A protein surface made largely of leucine, alanine, proline and threonine poses a problem of fit: its side chains offer few charges to steer a partner, so a binder must match their shape without stranding the polar groups that lie among them. The site considered here, on an NAD(P)H-dependent oxidoreductase from an Alphaproteobacteria bacterium, is such a surface, formed mostly by helices and loops.

The target sequence, which may be a single domain of the protein, is: MADPATLLMLVGAATPPGRLAAALGAAAEAVRGRHGDLTVDVLNMADTPVDICDGRPLDRYGQTTREAVARIARAGAVLIGAPVYRASFPGVLKNLLDITPVEALQNKPVGIVAMGGSPHHYLAVDTQLRHVLAWFGALMAPTAVYLTGSDFRDGQLASGTARTDLDALAATLIALMRRLDPKSLGPLPLAAKFT

The starting design is a three-helix minibinder of 85 residues: GTYPEHLEELRQANRAYQRARREFLQAAADVQEAGEPDPELEQAREDAEANALKQHRRHQRAFLNTLAASETQEEVMEAHRAISN

All structures and outcomes are computed, and none has been confirmed by experiment. Each variant is made from, and compared with, the best design up to that point, called the reference.

The first variant carries H56A in the binder's second helix. The starting design has no reliable placement on the target, so no contacts can be assigned to His56. In the prediction, H56A appears highly beneficial to binding, and the variant becomes the reference. The binder now adopts a defined position, although Ala56 itself makes no consistent contact. The gain may therefore come from removing a bulky, polar ring that hinders the helix's approach.

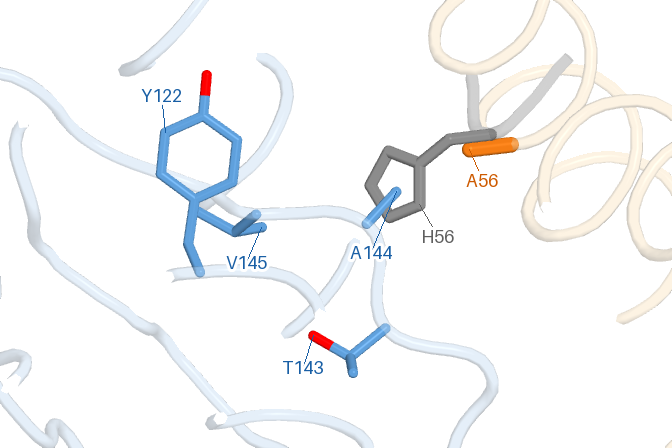
H56A is shown with the old side chain in gray, the new one in orange, and target residues Tyr122, Thr143, Ala144 and Val145 in blue. Only one of the repeated predictions is pictured each time, with dashes for its possible hydrogen bonds; the text counts only contacts that most of the models share.

One helical turn along, Q60W replaces a glutamine that rests against the target's Ala168. When this mutation is applied, predicted contact with the target should weaken sharply, and the reference keeps Gln60. The binder no longer settles in any dependable position. A plausible reading is that the large, rigid indole cannot fit where a flexible glutamine does.

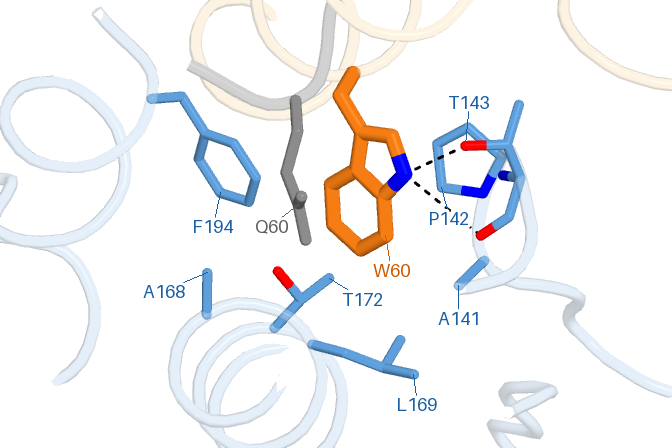
Q60W is shown among target residues including Pro142, Thr143, Ala168, Leu169 and Thr172.

In the first helix, Y17N changes a tyrosine that only grazes the target's Thr143 and Tyr146. What Y17N does to modelled binding is leave it essentially as is, and the mutation is not retained. Asn17 still brushes Thr143, which suggests that the aromatic ring contributes little at this margin of the interface.

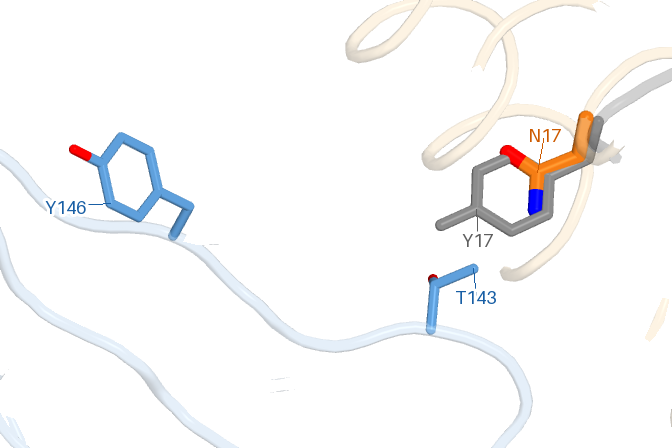
Y17N is drawn beside the target's Thr143 and Tyr146.

H80E lies in the third helix, where His80 leans on the target's Leu139 and forms a hydrogen bond to the backbone of Met140. Introduced into the reference, H80E produces a predicted loss in binding and is set aside. Glu80 lacks the hydrogen bond and only skims Leu139, Met140 and Leu176. A carboxylate probably suits this nonpolar patch poorly, since it is costly to strip of water and offers neither a flat ring nor a hydrogen-bond donor.

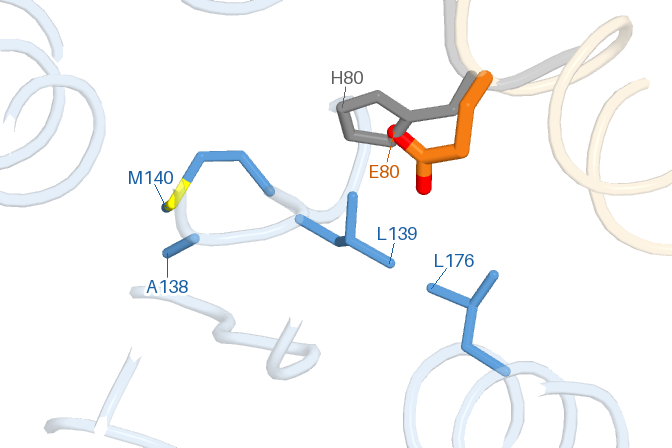
H80E is shown with the target's Ala138, Leu139, Met140 and Leu176.

Near the start of the same helix, Q73F replaces a glutamine that lies against the target's Leu180 and Leu185 while hydrogen bonding to Ser184 and the backbone of Asp181. Following Q73F, the binder is expected to bind far more weakly, so Gln73 stays. The variant has no well-defined position on the target. Phenylalanine could in principle suit the leucines, but it cannot replace the amide's hydrogen bonds, and its ring may crowd the target's loop.

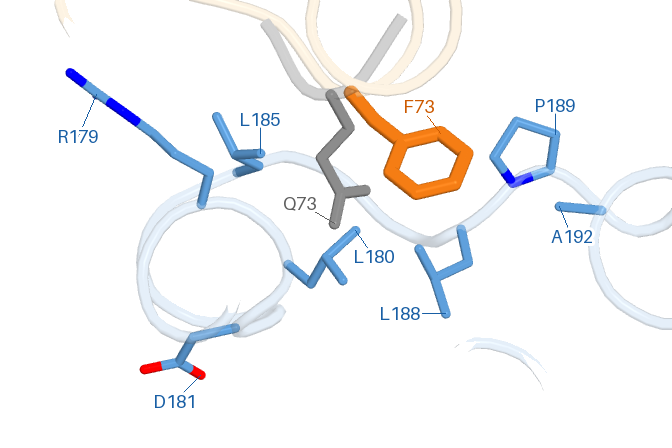
Q73F is drawn near target residues including Arg179, Leu180, Asp181 and Leu185.

L67V falls at the end of the second helix, where Leu67 contacts the target's Leu176 and its backbone forms a hydrogen bond with Arg179. The mutation appears strongly beneficial to computed binding and joins H56A in the reference. Val67 preserves these interactions and also meets Ala175. The shorter side chain probably lets the binder and target helices sit together more snugly, although so modest a change in contacts does not fully explain so large a gain.

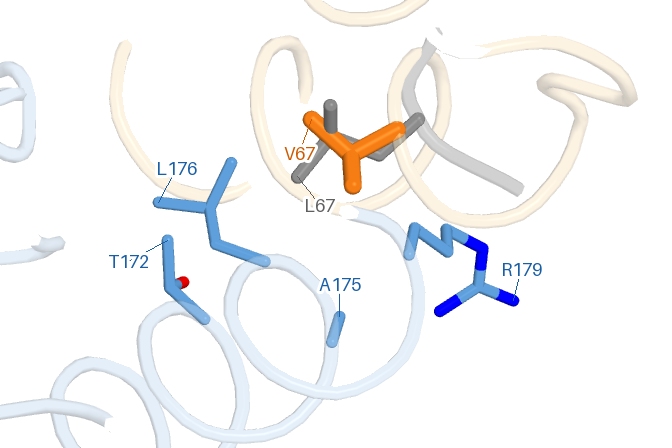
L67V is shown with the target's Thr172, Ala175, Leu176 and Arg179.

One turn earlier, F63D replaces a phenylalanine whose ring sits against the target's Pro142, Thr172 and Leu176. When F63D is applied, modelled contact with the target should weaken drastically, and the mutation is discarded. No reliable arrangement of the complex emerges. The likely cost is twofold: a broad hydrophobic surface disappears, and a charge arrives in a patch with nothing to neutralize it.

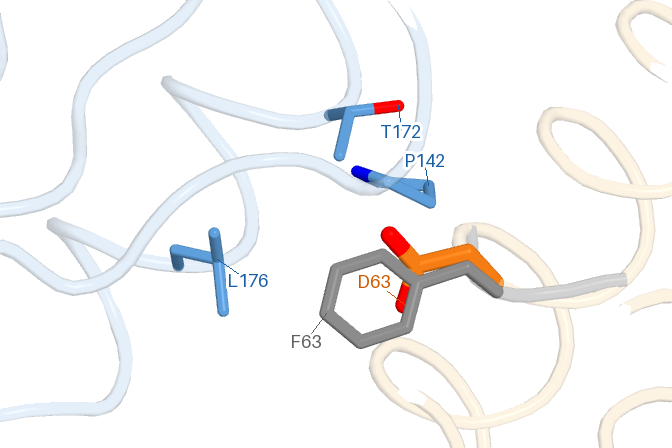
F63D is shown with the variant laid onto the earlier design's pose, beside the target's Pro142, Thr172 and Leu176.

The next variant combines Q32R and H80Y. Gln32, in the first helix, has no lasting contact with the target, whereas His80 touches the target's Leu139 and bonds to the Met140 backbone. What the pair does to predicted binding is strengthen it, and both mutations enter the reference. Arg32 likewise finds no steady partner. Tyr80 keeps the backbone hydrogen bond and spreads across Leu139, Met140 and Ala192.

Elsewhere, the binder's Leu53 and Leu64 gain contact with the target's Tyr146 and Ala168 respectively, and its Gln60 gains a hydrogen bond to the target backbone at Asp165. The binder's Ala56, which had come to rest on the target's Thr143, loses that contact, and its Met77 parts from Leu139. The contacts suggest a benefit from a larger ring that can still donate a hydrogen bond, but neither mutation is tested alone, so the gain belongs to the pair.

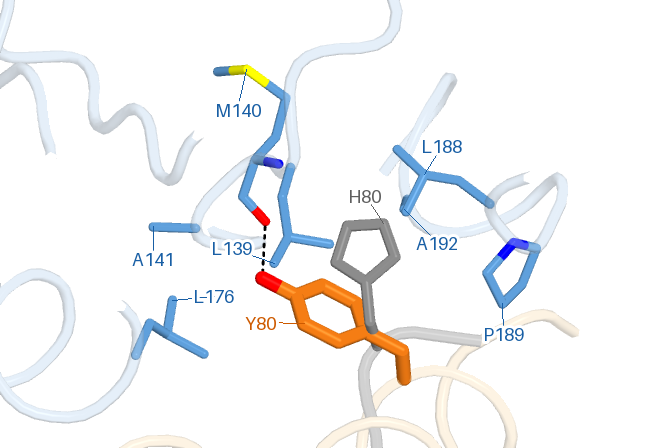
H80Y is drawn among target residues including Leu139, Met140, Leu176 and Ala192.

Q73S returns to the glutamine that contacts the target's Leu180 and Leu185 and bonds to Asp181 and Ser184. Introduced into the reference, it produces a computed loss in binding and is not kept. Ser73 makes no persistent contact, and the binder's Met77 loses its hold on Leu185. Serine is polar but presumably too short to reach these partners. Together with Q73F, this suggests that the position needs both length and hydrogen-bonding ability.

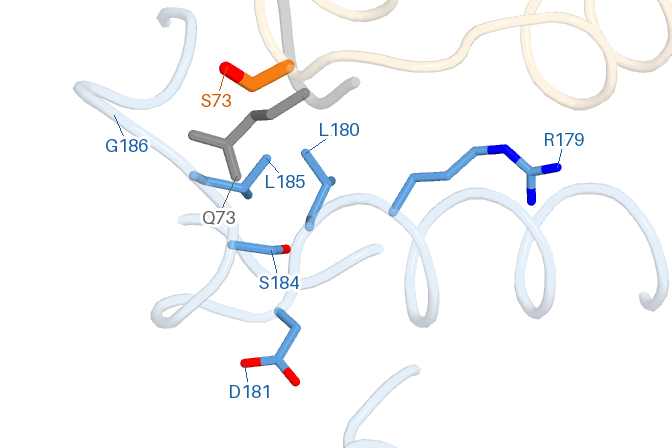
Q73S is shown near target residues including Leu180, Asp181, Ser184 and Leu185.

F63L puts an aliphatic side chain in place of the ring that spans the target's Pro142, Thr172 and Leu176. Following F63L, the binder is predicted to bind more weakly, and Phe63 remains. Leu63 reaches Pro142 and Thr172 but not Leu176. The binder's Leu64 also leaves Ala168 and Thr172, and its Gln60 loses the bond to Asp165. A new hydrogen bond from binder Glu49 to target Tyr122, and renewed contact between binder Ala56 and target Thr143, do not compensate. Hydrophobic character alone thus seems insufficient, and the reach of the ring may help seat the whole helix.

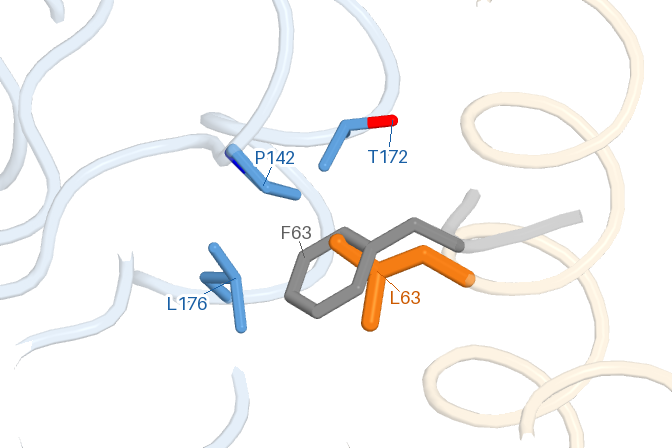
F63L is drawn against the target's Pro142, Thr172 and Leu176.

Q60L replaces the second-helix glutamine that now bonds to the target backbone at Asp165. The mutation appears inconsequential for predicted binding, and the reference is unchanged. Leu60 gives up the hydrogen bond but nestles against Asp165, Ala168 and Leu169, apparently an even exchange. Since leucine is tolerated, the result with tryptophan more likely reflects bulk than the loss of the amide.

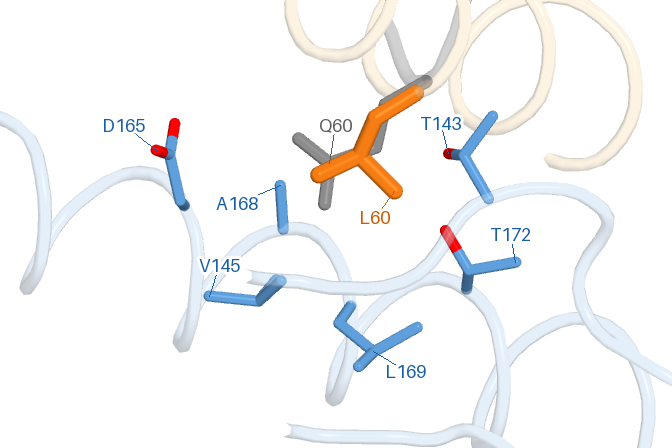
Q60L is shown among target residues including Asp165, Ala168, Leu169 and Thr172.

F24H alters a first-helix phenylalanine that lies on the target's Leu123. When it is applied, modelled binding should persist about unchanged, and Phe24 is kept. His24 makes only glancing contact with Leu123, so close packing at this point seems to add little to the interface as a whole.

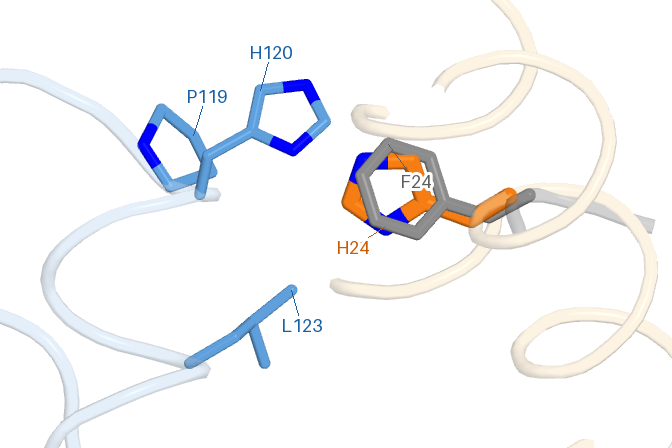
F24H is drawn beside the target's Pro119, His120 and Leu123.

In the second helix, R61V replaces an arginine that forms a salt bridge with the target's Asp165. What R61V does to computed binding is leave it much as it is, and the mutation is not carried forward. Val61 has no stable contact with the target. The salt bridge may be worth little because water competes for both charges, or because the binder's Arg57 can also pair with Asp165.

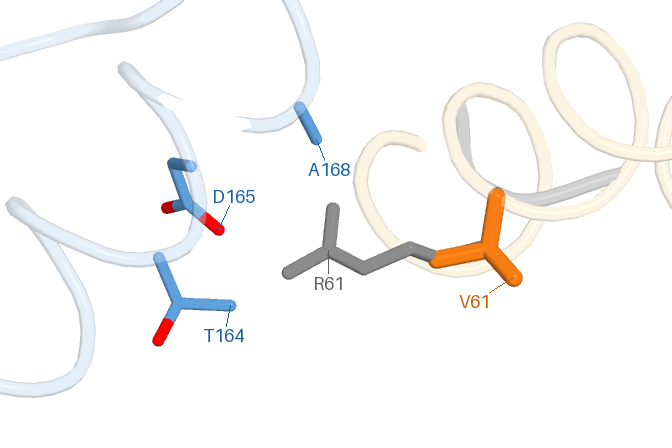
R61V is shown with the target's Thr164, Asp165 and Ala168.

M77L changes a third-helix methionine that touches Leu185 and Pro189 in the target's loop region. Introduced into the reference, it produces no net change in predicted binding, so Met77 stays. Leu77 retains Leu185 but no longer reaches Pro189. A nonpolar side chain against Leu185 may be all that this position needs.

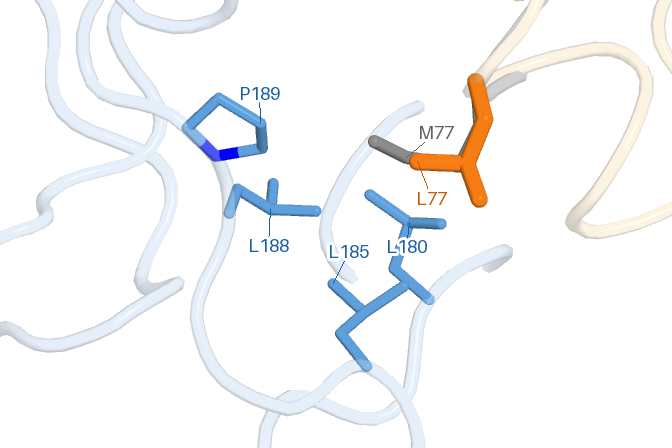
M77L is drawn with the target's Leu180, Leu185, Leu188 and Pro189.

F24W enlarges the first-helix ring that rests on the target's Leu123. Following this mutation, the binder is expected to bind about as strongly as before, and the reference stands. Trp24 covers Pro119 as well as Leu123. With histidine and tryptophan both neutral, position 24 probably lies at a permissive rim where the extent of contact matters little.

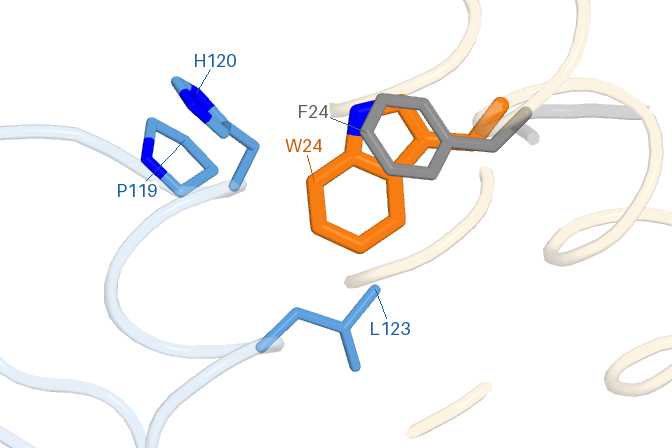
F24W is shown next to the target's Pro119, His120 and Leu123.

Another variant pairs V76I with M77L in the third helix. Val76 lies against the target's Arg179 and Leu180, and Met77 against its Leu185 and Pro189. The combination appears inconsequential for modelled binding, and neither mutation is adopted. Ile76 keeps the partners of valine, while Leu77 again holds only Leu185. The binder's Phe63, Gln73 and Tyr80 lose their packing with the target's Leu176, Leu185 and Met140 respectively, and the contacts do not explain why this carries no evident cost. As M77L is also neutral alone, V76I seems to have little effect.

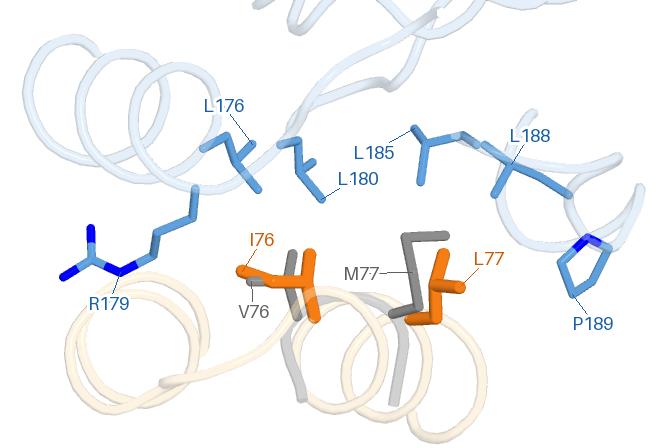
V76I and M77L are drawn among target residues including Arg179, Leu180, Leu185 and Pro189.

The best design of the series carries Q32R, H56A, L67V and H80Y. It has a well-defined computed interface and is predicted to bind far more strongly than the starting design.

Its sequence is: GTYPEHLEELRQANRAYQRARREFLQAAADVREAGEPDPELEQAREDAEANALKQARRHQRAFLNTVAASETQEEVMEAYRAISN

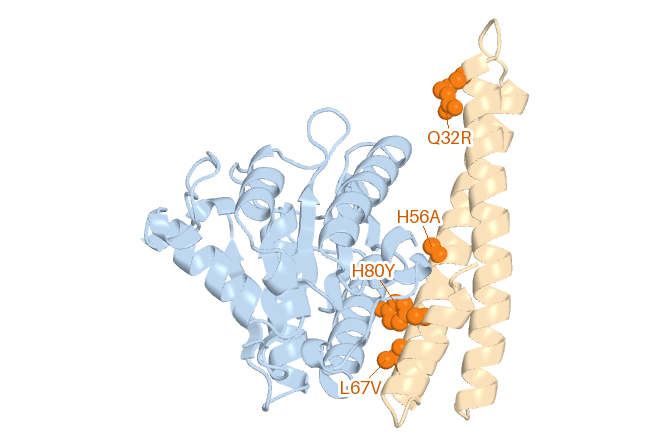
The whole final complex is shown with the target in pale blue, the binder in pale orange, and the side chains that differ from the start as orange spheres.

The predictions favor a binder that engages this target mainly through its second and third helices. On the second helix, they call for phenylalanine at position 63 across the target's Pro142, Thr172 and Leu176, with compact residues on the same face: alanine rather than histidine at 56, and valine rather than leucine at 67. On the third, they favor glutamine at 73, long enough to hydrogen bond to the target's Asp181 and Ser184, and a ring at 80 that can bond to the target backbone at Met140, with tyrosine preferred in the company of Arg32.

Medium-sized nonpolar residues suffice at binder positions 76 and 77, glutamine and leucine serve about equally at 60, and positions 17, 24 and 61 tolerate the substitutions examined. The changes to avoid, on these predictions, are a bulky ring at 56, 60 or 73, a carboxylate at 63 or 80, and a shortened side chain at 63 or 73.